# Variants of a minibinder against flagellar hook-length control protein FliK

Target, FliK from Actinomycetes: MRRLVIITATAAVTASSGLLPAQADVTRTPAPARTGTAGPCPTASGVTVVVDYQELGGATEVRCAPGAQPSGLAALENAGFTVTGTQRWGKAFVCRINGKPTAATEPCIDTPPASAYWSYWHAPNGGSWTYSSLGAGSYVPPQGSWEGWSFSKNKTPTTNPPPRVTPVRP

Starting binder: QAEERVERLALRFMTNHRPYFRAEELKEEYEERRRRGEKGVKSVEEAIEDALEEFDEKGEGDEEALAKVLMAFLLLLEEELQ

Predicted starting complex, target first:
Amino acid sequence: MRRLVIITATAAVTASSGLLPAQADVTRTPAPARTGTAGPCPTASGVTVVVDYQELGGATEVRCAPGAQPSGLAALENAGFTVTGTQRWGKAFVCRINGKPTAATEPCIDTPPASAYWSYWHAPNGGSWTYSSLGAGSYVPPQGSWEGWSFSKNKTPTTNPPPRVTPVRP
Amino acid sequence: QAEERVERLALRFMTNHRPYFRAEELKEEYEERRRRGEKGVKSVEEAIEDALEEFDEKGEGDEEALAKVLMAFLLLLEEELQ
């Protein structure tokens, strides 16, 4: 019987506590995975990322991932969002963004249900949101475009809500 | 090889995608039919070949065909774990 192994390229950056005292924690921010800036990208250089929590609550967030992005997942993380995958799929399935949904409702062990998951969207600047046909690890967003994550709770394939932000740079 | 091809296709289209959720539904239906002992339920190998044939005919824009490829991938993973 042939075995199939999902090879998940996990870049394990093990910056453990106490690993590098010379890095003086007093000079570093506590969120080293956040490399982007708040608000939409000011120019077409970079990818603007929107996270709309919908029924999860909290304000919709808009951040910029500067420069070219190799994937939608990279854009999400480089914009400064904290991403949790599943034990089953790693970050190939985006399970939690900035701690939502919480582990009390979604443990991120197996695949989240279709009734409660992060839907993934794209928009050209000045255009309309389109539900992604590709996984975030495979889609390469053009610079100047918008990436969207919108929580989809108790929706159908035709009623998933797009992010509630008009994808236009100021 | 068919199994390797199914894996490559699955890795492209997996994650936060409607065909993936449909694939989970199809997999549960397939497994329930097998548990019941229903006649005519295809082997995993046959399901893989049928899914790839349908995908080749209809293309990646056909969500049901893609879902069957993803279902075949999930069935292969279940065999490996068992």
């Amino acid at each position: 019987m042939r075995r199939l192994v999902i090879i998940t390229a996990t870049a394990a950056v093990t910056a453990s506590s106490g690993l590098l005292p010379a890095q003086a924690d007093v000079t570093r921010t506590p969120a080293p995975a956040r490399t982007g800036t708040a608000g939409p990208c000011p120019t077409a250089s970079g990818v603007t990322v929107v996270v709309d929590y919908q029924e999860l609550g909290g304000a919709t967030e808009v951040r910029c991932a500067p420069g070219a992005q190799p994937s939608g997942l990279a854009a999400l993380e480089n914009a400064g969002f904290t991403v949790t995958g599943t034990q089953r799929w790693g970050k190939a399935f985006v399970c939690r963004i900035n701690g939502k949904p919480t582990a009390a409702t979604e443990p991120c062990i197996d695949t989240p249900p279709a009734s409660a998951y992060w839907s993934y969207w794209h928009a050209p600047n000045g255009g309309s949101w389109t539900y992604s046909s590709l996984g975030a690890g495979s889609y390469v967003p053009p610079q100047g475009s918008w990436e969207g994550w919108s929580f989809s709770k108790n929706k159908t394939p035709t009623t998933n809500p797009p992010p509630r932000v008009t994808p236009v740079r100021p | 090889q068919a199994e390797e091809r199914v894996e490559r296709l699955a890795l492209r289209f997996m994650t936060n995608h409607r065909p993936y959720f449909r694939a989970e539904e199809l997999k549960e239906e397939y497994e329930e039919r097998r548990r019941r002992g229903e006649k005519g339920v295809k082997s995993v190998e046959e399901a893989i070949e049928d899914a790839l044939e349908e995908f080749d005919e209809k293309g990646e824009g056909d969500e049901e065909a893609l879902a069957k490829v993803l279902m075949a991938f999930l069935l292969l993973l279940e065999e490996e774990l068992q």

All structures and binding effects described here are computed rather than measured.

## T15G/H17A

The binder swaps T15G/H17A are predicted to strengthen binding over the starting design. Loop residue T15 packs against target A92 and F93 and hydrogen-bonds to the A92 backbone, whereas glycine only grazes them. In helix 2, A17 still contacts target S133 and L134 without histidine's hydrogen bond. Binder N16 gains contacts, so the smaller neighbors may let the loop settle better. Both swaps are carried forward.

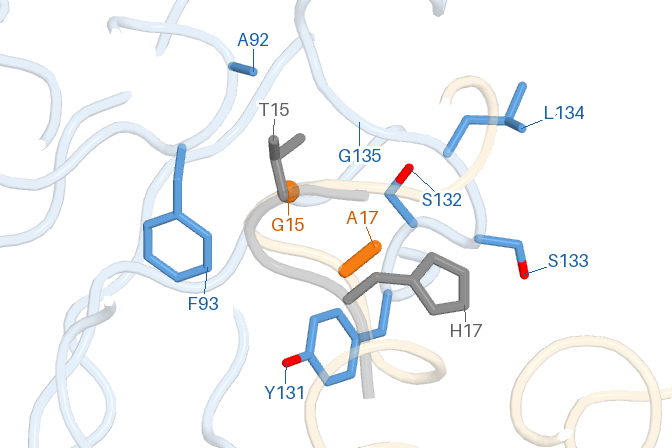
T15G/H17A near target A92, F93, S133 and L134, with old side chains gray, new ones orange and target residues blue. Only one of the repeated predictions is pictured each time, with dashes for its possible hydrogen bonds; a bond that most other predictions lack is treated as absent in the text.

## F13Q/Y20L/L76F/E80A

With F13Q/Y20L/L76F/E80A, predicted affinity roughly matches the best design so far. The binder shifts: Q13 loosens its contact with target L134, and L20 keeps target F93 but lacks the hydroxyl that bonded to target T111. In helix 4, F76 picks up target V5 as A80 releases it. Gains and losses may cancel, and the candidate is set aside.

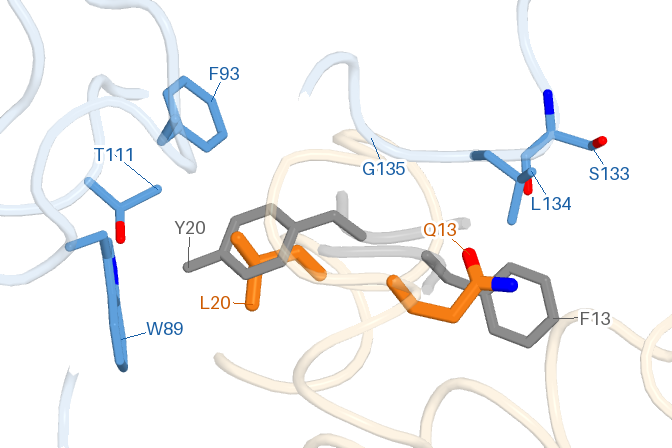
F13Q/Y20L beside target W89, F93, T111 and L134.

## R18F/P19N

Predicted affinity falls with R18F/P19N. In helix 2, F18 still lies against target Y131, but the hydrogen bonds from R18 to the target backbone at S132 and P157 disappear. N19 only brushes target S133, where proline packed. The binder also moves, and neither swap can be blamed alone. Neither is kept.

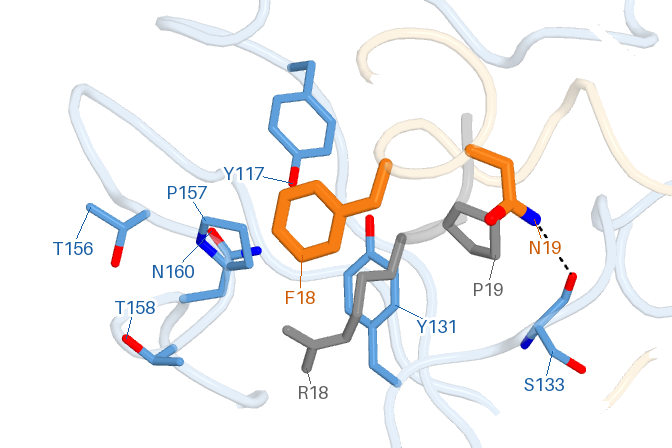
R18F/P19N with target Y131, S133, P157 and N160.

## E80Q

E80Q leaves predicted affinity essentially unchanged. The helix 4 glutamate rests against target R3 and V5, while glutamine finds no lasting partner, suggesting that these contacts contribute little. E80 stays.

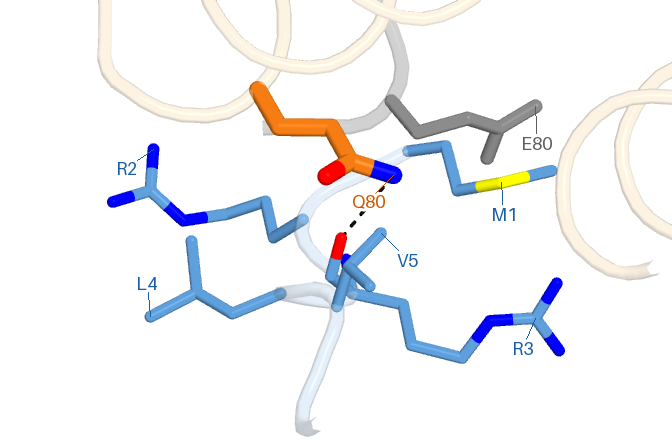
E80Q near target R3, L4 and V5.

## M14E/R18M/F21I/Q82W

The candidate M14E/R18M/F21I/Q82W is far less likely to bind, by the model, and is dropped. It cannot be placed reliably, so its contacts are unknown. Beforehand, binder M14 touches target W89, R18 touches target Y131, F21 meets target F93, A114 and Y117, and the Q82 backbone bonds to target R2. A charge beside the tryptophan could be costly, but that swap is not isolated.

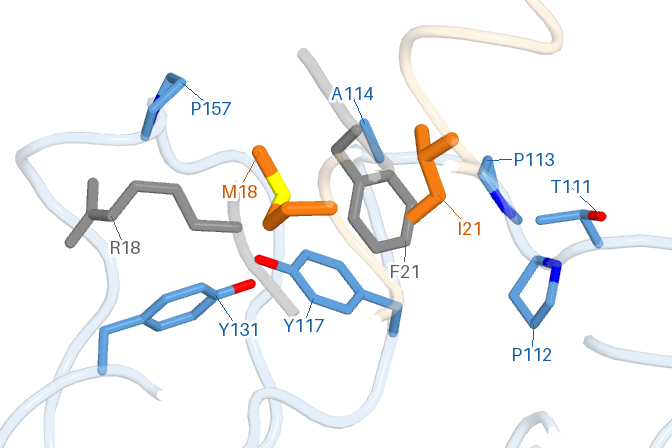
R18M/F21I with target A114, Y117, Y131 and P157.

## F21K

F21K is predicted to boost binding greatly. The helix 2 phenylalanine contacts target F93, A114 and Y117; lysine instead runs along the target loop from T111 to A114 and hydrogen-bonds to the T111 backbone. A flexible chain with an amine tip plausibly suits this proline-containing loop and its carbonyls. The binder also repositions, with its N16 leaving target F93 and V94 for Y131, so the gain may not be purely local. K21 joins the best design so far.

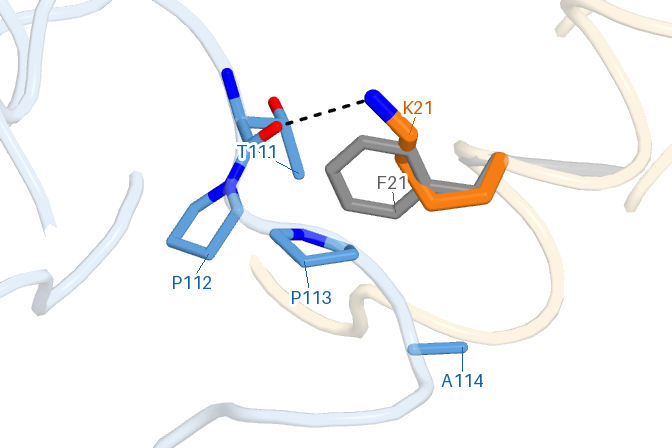
F21K beside target T111, P112, P113 and A114, with the old binder overlaid on the new pose.

## G15Y/N16W/L77Y/E80Y

Predicted affinity falls sharply with G15Y/N16W/L77Y/E80Y, and no dependable complex emerges. Large rings replace binder G15, close to target A92, F93 and G135, and binder N16, which bonds to target Y131. Crowding at this loop is plausible, although replacing L77 against target W89 could also matter. Binder E80 has no stable contact to lose. The swaps are discarded.

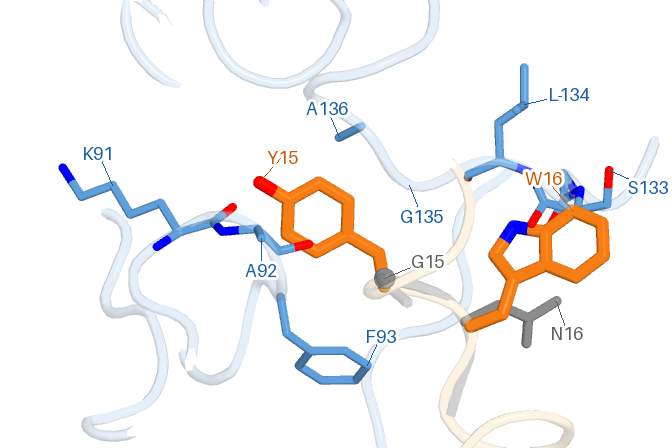
G15Y/N16W overlaid on the earlier pose, near target A92, F93, S133 and G135.

## K21W/L77G

K21W/L77G is predicted to weaken binding substantially. In a shifted complex, W21 gives up lysine's bond to target T111 and lies against target A114, Y117, T156 and P157. G77 loses leucine's packing against target W89, and glycine may also destabilize helix 4. Their separate costs are unknown, and K21 and L77 stay.

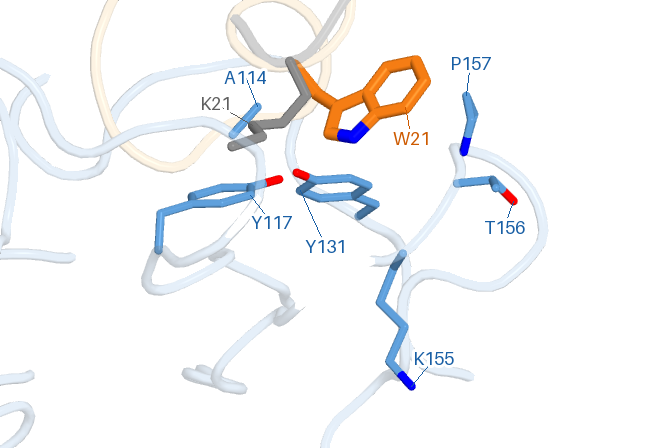
K21W near target A114, Y117, T156 and P157, with the old binder overlaid on the new pose.

## G15M/R18V

For G15M/R18V, predicted affinity is much lower, and the binder's placement is uncertain. Methionine adds bulk where glycine skims target A92, F93 and G135. Valine, short and poorly suited to helices, replaces an arginine that reaches target P157. Either could be responsible, and neither is retained.

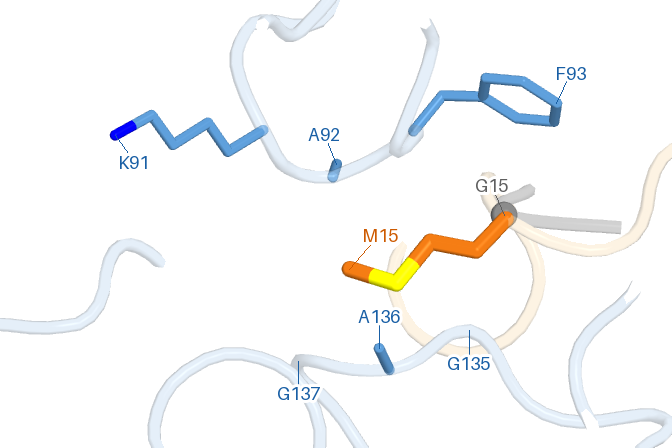
G15M overlaid on the earlier pose, beside target A92, F93 and G135.

## M14L/N16S/P19I/K21F

Predicted affinity rises with M14L/N16S/P19I/K21F. In helix 1, L14 adds target F93 to methionine's contacts with W89 and A92. S16 trades asparagine's bond to target Y131 for one to the target S132 backbone, and I19 gains packing against target S133. F21 loses lysine's hydrogen bond but covers target P113, A114 and Y117, while binder Y20 now bonds to target T111.

Better nonpolar packing may explain the gain, though this does not show that phenylalanine itself beats lysine. The candidate becomes the best design so far.

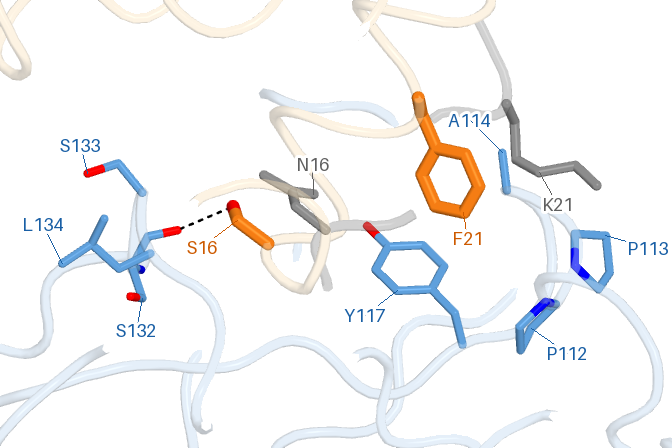
N16S/K21F with target P113, A114, Y117, S132 and S133.

## L14M/A17E

L14M/A17E is predicted to diminish binding markedly. M14 keeps target W89 but loses A92 and F93. E17 sits against target F93 and Y117, as alanine does, and adds a hydrogen bond to target Y131. That bond may not repay the cost of placing a carboxylate among aromatic rings, though the lost leucine packing could matter too. Both swaps are rejected.

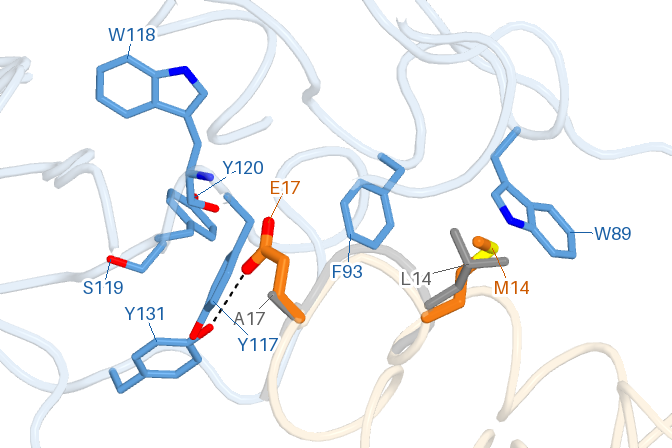
L14M/A17E among target W89, F93, Y117 and Y131.

## F21W/E60M

The candidate F21W/E60M is about as likely to bind as the best design so far, by the model. W21 leaves target Y117 to spread along T111 to A114, bonding to the target P112 backbone. Binder loop residue M60 reaches target L134, whereas glutamate only grazes target S133. The added contacts bring no evident benefit, and the swaps are not adopted.

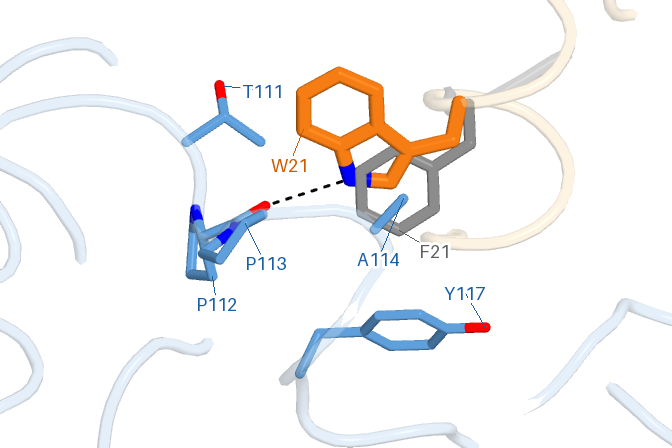
F21W beside target T111, P112, P113, A114 and Y117.

## L14A/R18H/F21D/L74Y

With L14A/R18H/F21D/L74Y, predicted affinity is far lower, and no reliable binding arrangement is found. Binder L14 and L74 both contact target W89 beforehand, R18 contacts target Y131, and F21 covers target P113, A114 and Y117. Disrupting several nonpolar contacts at once probably contributes. The candidate is dropped.

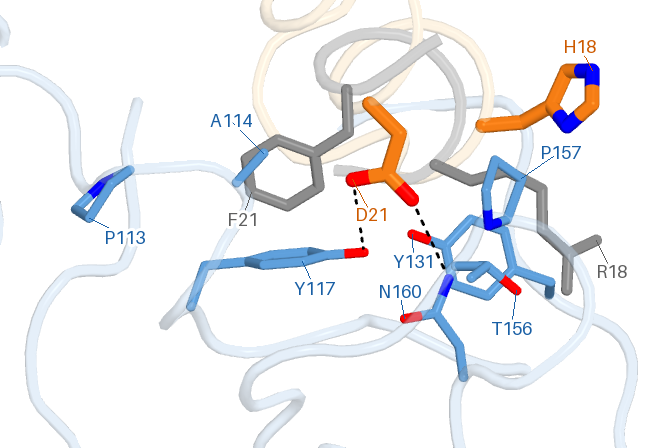
R18H/F21D near target P113, A114, Y117 and Y131.

## Y20F

Predicted affinity holds steady with Y20F. Phenylalanine preserves the helix 2 ring's packing against target W89, F93 and T111 while losing the hydrogen bonds to W89 and T111. The hydroxyl therefore appears dispensable here. Y20 remains.

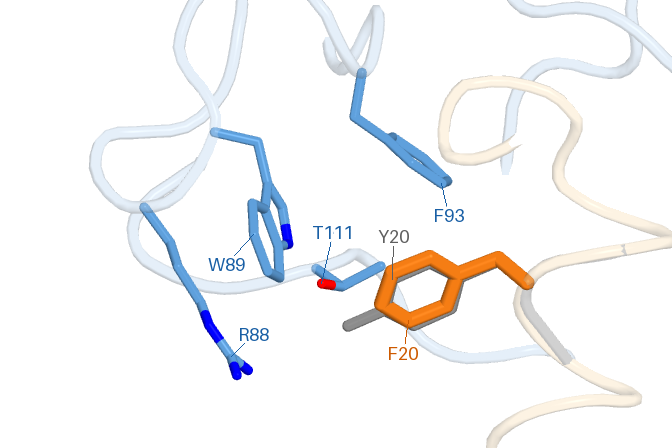
Y20F with target W89, F93 and T111.

## S16Q

S16Q is predicted to weaken binding. Glutamine keeps serine's bond to the target S132 backbone and its contacts with target S133 and L134, and adds target Y131. However, binder L14 loses target A92 and F93, suggesting that the longer side chain disturbs nearby packing. S16 stays.

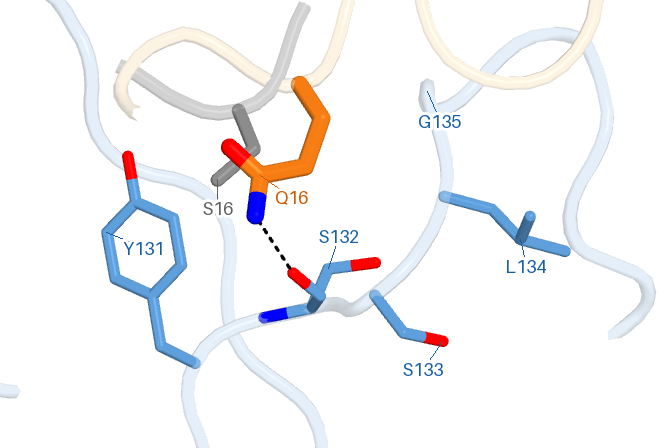
S16Q beside target Y131, S132, S133 and L134.

## The best design and what the predictions favor

The best design overall carries M14L/T15G/N16S/H17A/P19I, and its predicted affinity is far higher than the starting binder's.

Its sequence: QAEERVERLALRFLGSARIYFRAEELKEEYEERRRRGEKGVKSVEEAIEDALEEFDEKGEGDEEALAKVLMAFLLLLEEELQ

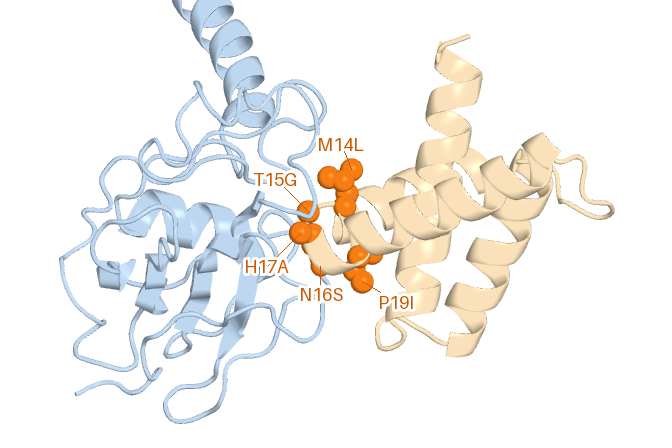
The final complex, with the target pale blue, the binder pale orange and side chains that differ from the start as orange spheres.

The predictions favor nonpolar cover for target W89, supplied by binder L14, Y20, F73, L74 and L77. Positions 14 and 20 also reach target F93, and either tyrosine or phenylalanine serves at 20. Binder F13 and I19 meet target L134 and S133, while binder R12 and R18 rest against target S138 and Y131.

Small residues are favored at binder positions 15 to 17, with serine preferred to glutamine at 16. Position 21 depends on context: lysine is strongly favored in one background, while the best design places phenylalanine against target P113, A114 and Y117. Binder position 80 appears to matter little.

Judging from combined swaps, the predictions disfavor bulk at binder position 15, acidic residues at 14, 17 or 21, and loss of the leucines around target W89. Every candidate replacing R18 also has lower predicted affinity, although none changes it alone.